Student: The target is a PASTA domain from PknB, a probable serine/threonine-protein kinase of Bifidobacterium longum.

Its sequence is: GKEKVAVPNITAGTDYVTAELMLKAVGLKAQANGPTGSTAVVVSINPGAGSQVDAGSTVTITTKA

The starting minibinder, 93 residues long, is: SEEERERAENLYQAIKQAYKMAKKGPGEAYFFNRGNFSPETRKKLRELDEKLGKKYEKEFKRLAKEGDEEGLKKLFSEFVDERLKEAKKIVSQ

The two are predicted to dock like this:
């Protein structure tokens, strides 16, 4: 897509499910690198918060249990 | 079951919170594009959000009461897809 979307401000420690939902809320896809269970939290995201990416782009969420 | 209803209600609340959080800062800039949209365009985008909220609210609530987690996920995807499509029309005029 041609439309740019800003990656939301997802911070370390955010639970994985909330982070995934935040990406979906702005038209982005989530790809986990690590666990995704109920205790999983964000370590980092790539591209980072504020990055301008095409709508529908995938943001990788690195997680830990 | 009651466990299914509780999980669906929790998911519905998580969706609302995540949407609210995502719209702050960079997320809000996507939909309102600070400084780049005319006051008229920004008004149309706000009116779109109000219209879509009313359109989808009953169904979100119904699915949560029914314990339908998969339905909630699908409805959220539909809401977001429609919002993106309609916003693109507004900003492309």
């Amino acid at each position: 897509g041609k439309e740019k979307v800003a990656v939301p401000n997802i911070t370390a420690g955010t639970d994985y499910v909330t982070a995934e939902l935040m990406l979906k809320a702005v038209g982005l896809k989530a790809q986990a690198n690590g666990p995704t269970g109920s205790t999983a939290v964000v370590v980092s995201i790539n591209p980072g918060a504020g990055s301008q990416v095409d709508a529908g782009s995938t943001v990788t969420i690195t997680t830990k249990a | 079951s009651e466990e299914e209803r509780e999980r669906a209600e929790n998911l519905y609340q998580a969706i609302k919170q995540a949407y609210k959080m995502a719209k702050k800062g960079p997320g809000e800039a996507y939909f309102f594009n600070r400084g780049n949209f005319s006051p008229e365009t920004r008004k149309k985008l706000r009116e779109l959000d109000e219209k879509l909220g009313k359109k989808y609210e009953k169904e979100f609530k119904r699915l949560a009461k029914e314990g339908d987690e998969e339905g909630l996920k699908k409805l959220f995807s539909e809401f977001v897809d429609e919002r993106l499509k309609e916003a693109k029309k507004i900003v492309s005029q």

What is the site like?

Tutor: A target helix presents Thr18 and a hydrophobic patch of Leu21, Met22, Ala25 and Val26, bordered by strands and loops. The binder meets it with helices 1 and 3 and a loop. Every structure and outcome here is computed, and none is measured.

Student: How do Glu9Tyr and Met21Leu in helix 1 fare with Leu84Lys in helix 3?

Tutor: Predicted affinity falls sharply. Binder Met21 originally rests against target Thr18 and Met22, while the other two positions contribute little contact. The mutant has no reliable placement, so the loss cannot be traced to any one mutation.

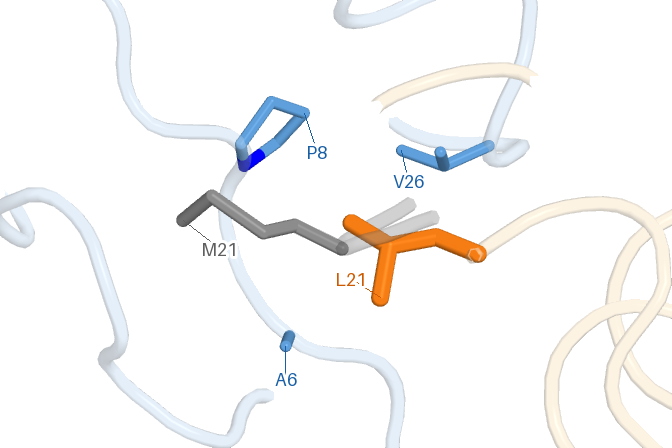
Met21Leu near target Ala6, Pro8 and Val26, with the old binder overlaid on the new pose, the old side chain gray, the new one orange and target residues blue. Throughout, dashed lines are the polar contacts of just the one model drawn; the discussion ignores those that don't recur across predictions.

Student: What about Ala14Val and Ala22Trp in helix 1, with Tyr30Trp in the loop?

Tutor: The modelled interface deteriorates badly, and the binder docks differently. Its small Ala22 fits against target Pro8 and Met22, whereas Trp22 hydrogen-bonds to the backbone of target Ala25. Val14 now meets target Pro8 and Met22, and Trp30 meets target Gly27. The added bulk probably cannot fit the original arrangement.

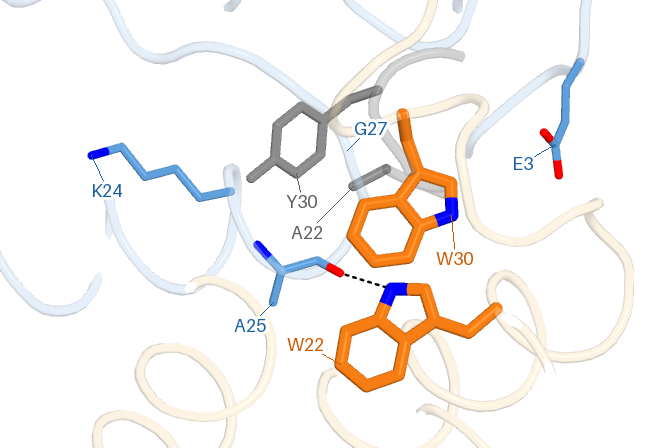
Tyr30Trp and Ala22Trp near target Glu3, Lys24, Ala25 and Gly27, with the old binder overlaid.

Student: And Phe76Glu with Val80Asp, both in helix 3?

Tutor: That design is far less likely to bind, by the model. Binder Phe76 normally covers target Leu21, Lys24 and Ala25, and Val80 also touches that alanine. With the acids, no convincing pose emerges, plausibly because burying charges against a nonpolar surface costs them their water.

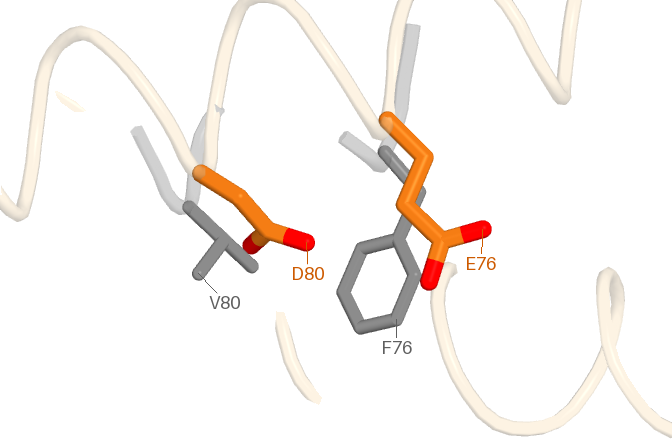
Phe76Glu and Val80Asp, with the old binder overlaid and no target residue close enough to draw.

Student: What happens with Val80Gln and Lys88Tyr, in the same helix?

Tutor: They are predicted to destabilize the complex severely, leaving the binder's position uncertain. A polar amide replaces the valine against target Ala25, and the positive charge beside target Glu3 disappears. Either could matter.

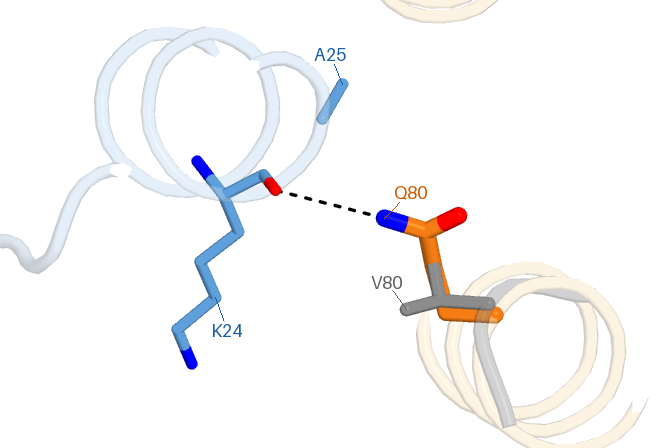
Val80Gln near target Lys24 and Ala25, with the old binder overlaid.

Student: The next round has Gln17Lys in helix 1 and Ser77Asp in helix 3. What follows?

Tutor: Predicted affinity rises slightly, and this replaces the start as the best design so far. Neither original residue has a lasting contact, but Lys17 forms a salt bridge with target Asp15, and binder Pro26 picks up target Asn9. Asp77 stays off the interface, so the charge pair is the likelier cause, though it is not isolated.

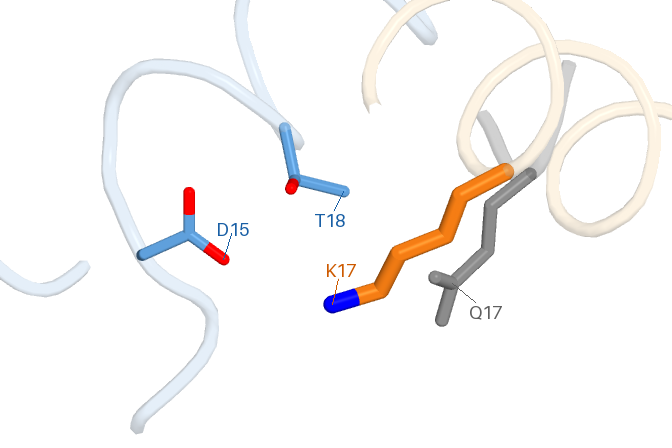
Gln17Lys with target Asp15 and Thr18.

Student: Building on that, what do Gly53Trp in helix 2 and Lys73Tyr in helix 3 do?

Tutor: Predicted affinity holds about level, so they are not kept. Tyr73 reaches target Leu21, which the lysine does not, while position 53 stays out of contact. Other contacts come and go without a net benefit.

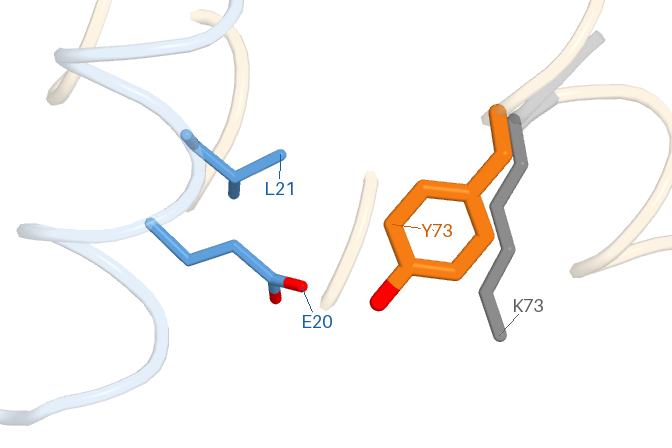
Lys73Tyr with target Glu20 and Leu21.

Student: How about Ala18Ser in helix 1 and Pro26Leu in the loop?

Tutor: By the score it is roughly a tie, and neither is retained. Ser18 keeps alanine's contacts with target Leu21 and Met22 and adds a hydrogen bond to the backbone of target Thr18. Position 26 trades target Asn9 for Ala6. Binder Lys17 loses its salt bridge, perhaps cancelling the gains.

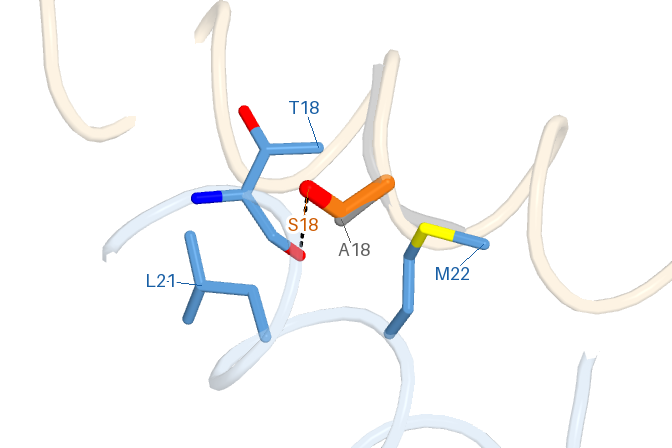
Ala18Ser with target Thr18, Leu21 and Met22.

Student: And if Ala18Ser comes with the loop mutations Ala29Ile and Arg34Asn?

Tutor: The modelled interface deteriorates. Ser18 touches the target helix without that hydrogen bond. Ile29 and Asn34 engage target Ala6 and Gln52, respectively, where their predecessors only graze the surface, but binder Ile15 loses target Leu21. The loop may be gaining contacts at the expense of helix packing.

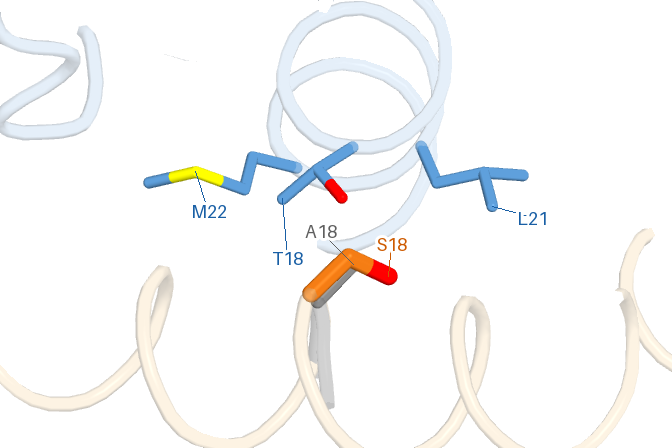
Ala18Ser beside target Thr18, Leu21 and Met22.

Student: What comes of Tyr19Leu in helix 1, together with Tyr30Lys and Phe76Lys?

Tutor: Binding becomes much less likely, by the model, and no dependable pose remains. The two tyrosines have little contact to lose, so suspicion falls on placing a charge where binder Phe76 covers target Leu21 and Ala25.

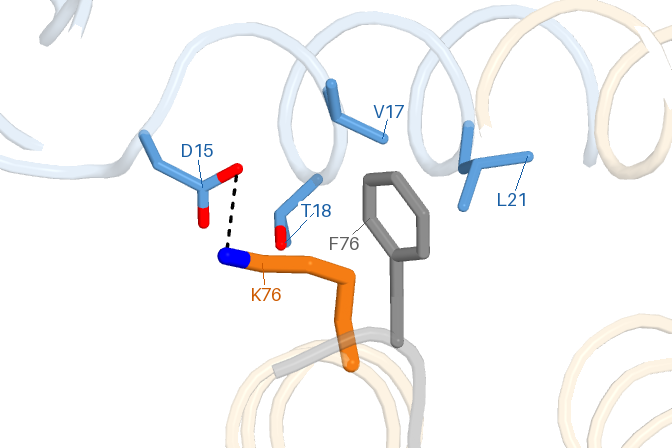
Phe76Lys near target Asp15, Val17, Thr18 and Leu21, with the old binder overlaid.

Student: What about Met21Asn, with Pro26Gln and Gly27Val in the loop?

Tutor: That is probably inferior by the score. The shorter, polar Asn21 keeps target Met22 but loses Thr18, Gln26 gives up proline's contact with target Asn9, and Val27 finds no partner. The binder shifts, and its Lys17 salt bridge breaks.

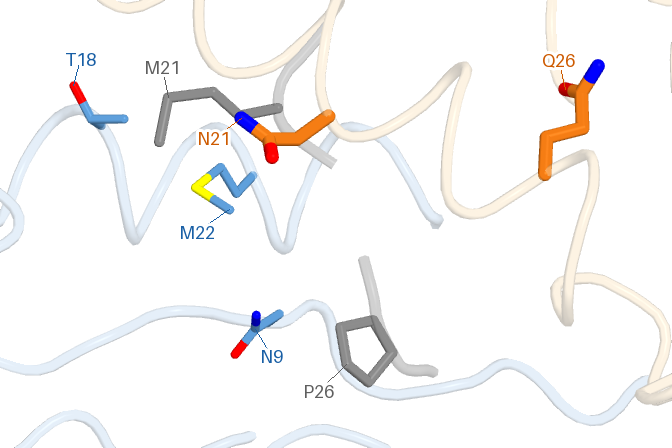
Met21Asn and Pro26Gln with target Asn9, Thr18 and Met22.

Student: How does Met21Leu do alongside Gly53Trp and Lys73Tyr?

Tutor: The modelled interface improves, and all three are carried forward. Binder Leu21 keeps target Met22 while releasing Thr18, Tyr73 lies against target Leu21, and binder Lys88 gains a salt bridge with target Glu3. The other two mutations are neutral as a pair, so Met21Leu appears to make the difference here. Leucine is hydrophobic but less flexible than methionine, which may help, although its failure to rescue the first round shows that context matters.

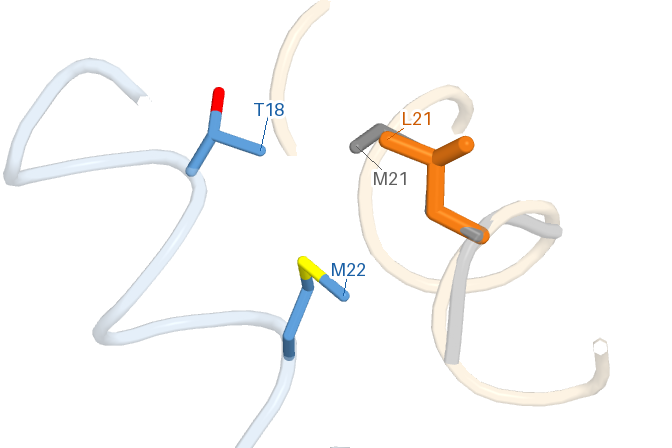
Met21Leu with target Thr18 and Met22.

Student: From there, what do Arg34Asn, Phe76Met and Val80Trp give?

Tutor: A large fall in predicted affinity. Asn34 hydrogen-bonds to target Gln52, Met76 keeps phenylalanine's partners, and Trp80 spreads from target Ala25 onto Val26 and Gly27. However, binder Ala18, Tyr30 and Tyr73 lose target Thr18, Val26 and Leu21, respectively. The bulky tryptophan may be disturbing the wider fit.

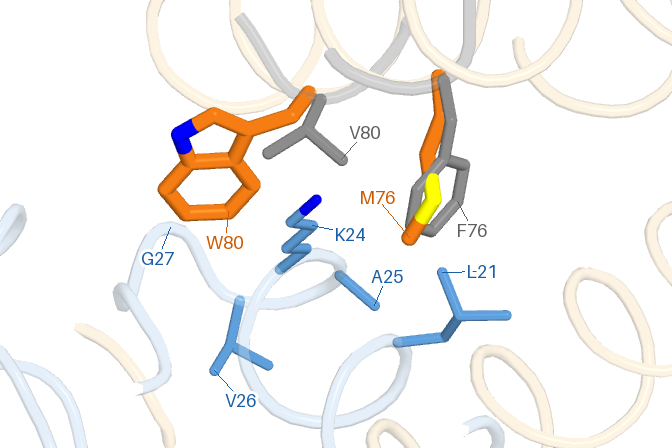
Phe76Met and Val80Trp with target Leu21, Lys24, Ala25, Val26 and Gly27.

Student: And the binder mutations Leu21Trp, Phe32Tyr and Lys88His?

Tutor: Together they are predicted to destabilize the complex. Trp21 extends beyond target Met22 to Pro8 and Val26, and the loop's Tyr32 hydrogen-bonds along the target backbone from Glu3 to Val5. But His88 has only a hydrogen bond to target Glu3 in place of a salt bridge, and helix 1 loses contacts with target Thr18 and Met22, possibly through crowding.

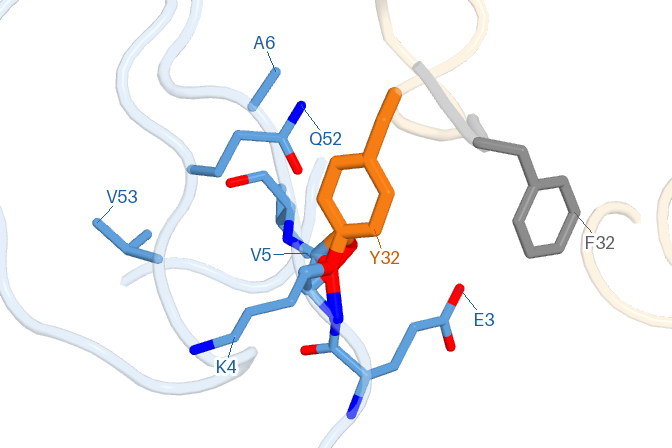
Phe32Tyr near target Glu3, Lys4, Val5, Ala6 and Gln52, with the old binder overlaid.

Student: What does Glu9Tyr do with Ala64Val in helix 2?

Tutor: Predicted affinity is essentially unchanged, and the best design so far stands. Neither position holds the target before or after, and contacts elsewhere merely reshuffle.

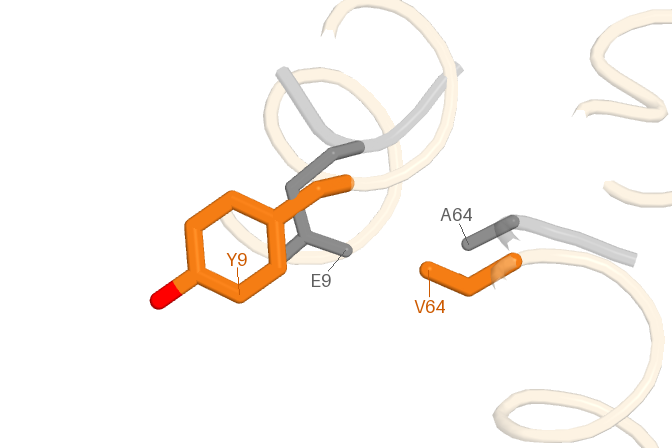
Glu9Tyr and Ala64Val, with no target residue close enough to draw.

Student: And Glu9Tyr and Ala64Val with Leu84Lys?

Tutor: Predicted affinity rises, making this the best design so far. Leu84 only brushes target Gly27, whereas Lys84 forms a salt bridge with target Glu3. Comparison with the previous round points to this lysine. Notice that all three mutations from the first round are now present: their effect evidently depends on the rest of the binder, in a way the contacts do not explain.

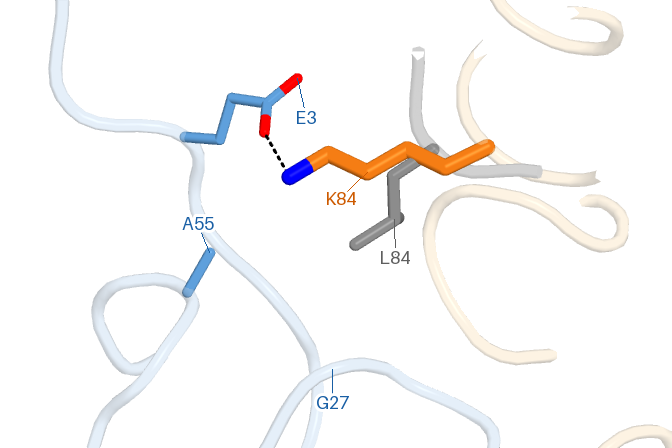
Leu84Lys with target Glu3, Gly27 and Ala55.

Student: How do Tyr30Lys and Lys84Asn compare with that?

Tutor: The result is slightly inferior by the score. Lys30 loses tyrosine's contact with target Val5, and the short, neutral Asn84 no longer pairs with target Glu3. New backbone hydrogen bonds from the binder loop to target Lys4 may soften the loss.

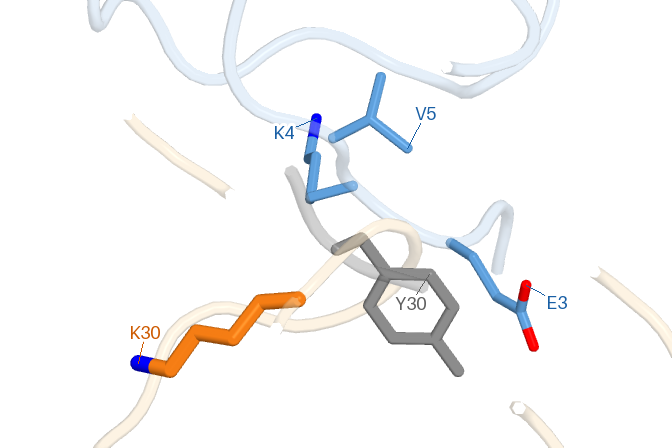
Tyr30Lys with target Glu3, Lys4 and Val5.

Student: What about Ile15Leu and Leu21Lys in binder helix 1, with Phe31Tyr in the loop?

Tutor: Predicted affinity falls steeply, and the binder cannot be placed with confidence. The original residues touch target Leu21, Met22 and Val26, respectively, all nonpolar. A charge facing that methionine is a plausible culprit, but the other mutations may contribute.

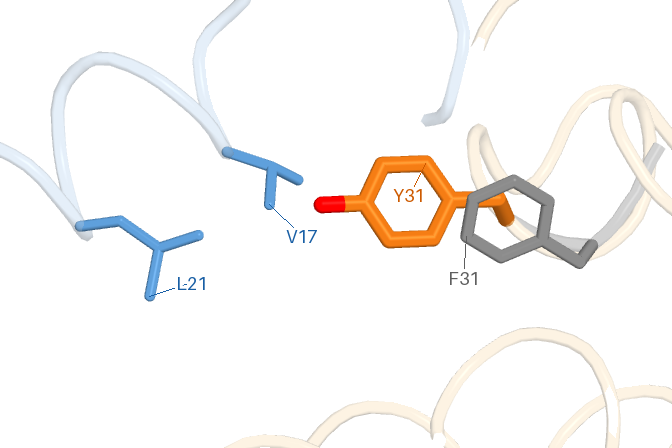
Phe31Tyr near target Val17 and Leu21, with the old binder overlaid.

Student: What is the effect of Phe31Trp, Phe32Leu and Phe76Ser?

Tutor: The design is about equally likely to bind, by the model, and is not adopted. Trp31 moves from target Val26 to Ala25, Leu32 keeps target Val26, and Ser76 only skims target Leu21. So the ring at position 76 is dispensable in this setting, where a small neutral residue is tolerated.

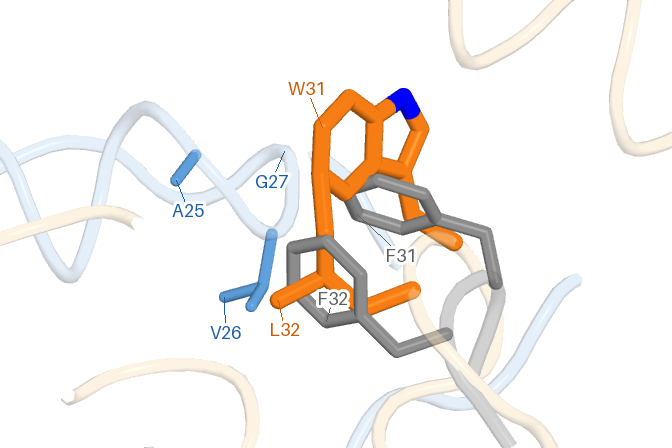
Phe31Trp and Phe32Leu with target Ala25, Val26 and Gly27.

Student: And Phe31Ala with Lys84Leu?

Tutor: The modelled interface deteriorates. Ala31 hardly reaches target Val26, which phenylalanine covers, and Leu84 cannot form the salt bridge with target Glu3. The binder shifts, also separating its Lys17 from target Asp15. Both mutations may share the blame.

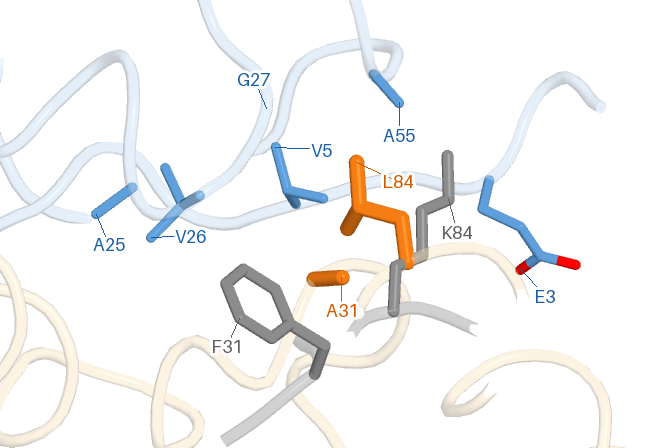
Phe31Ala and Lys84Leu with target Glu3, Val5, Val26 and Gly27.

Student: Which design is best overall?

Tutor: The one carrying Glu9Tyr, Gln17Lys, Met21Leu, Gly53Trp, Ala64Val, Lys73Tyr, Ser77Asp and Leu84Lys. It is far superior to the start by the score, and its interface is confidently predicted.

Its sequence is: SEEERERAYNLYQAIKKAYKLAKKGPGEAYFFNRGNFSPETRKKLRELDEKLWKKYEKEFKRLVKEGDEEGLYKLFDEFVDERKKEAKKIVSQ

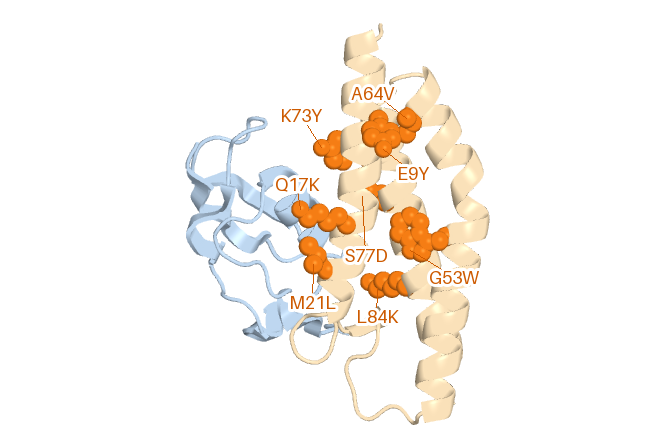
The whole final complex, with the target pale blue, the binder pale orange and side chains that differ from the start as orange spheres.

Student: So what does this target want from a binder?

Tutor: The predictions favor nonpolar cover for the target's hydrophobic patch. Binder Ile15, Tyr73 and Phe76 meet target Leu21, while binder Ala18, Leu21 and Ala22 meet target Met22. Binder Phe76 and Val80 rest on target Ala25, and the loop's Phe31 and Phe32 cover target Val26. Small side chains seem to suit binder positions 18 and 22, medium hydrophobic ones 21 and 80, and larger hydrophobic ones 31 and 32.

At the rim, they favor positive charges: binder Lys17 for target Asp15, and binder Lys84 and Lys88 for target Glu3. The mutations at binder positions 9, 53, 64 and 77 come along without steady contacts or a demonstrated benefit of their own.

They disfavor designs with charge at binder positions 21, 76 or 80, tryptophan at 21, 22 or 80, or extra loop contacts gained at the cost of helix packing. Those warnings come from combined mutations, so each remains an inference.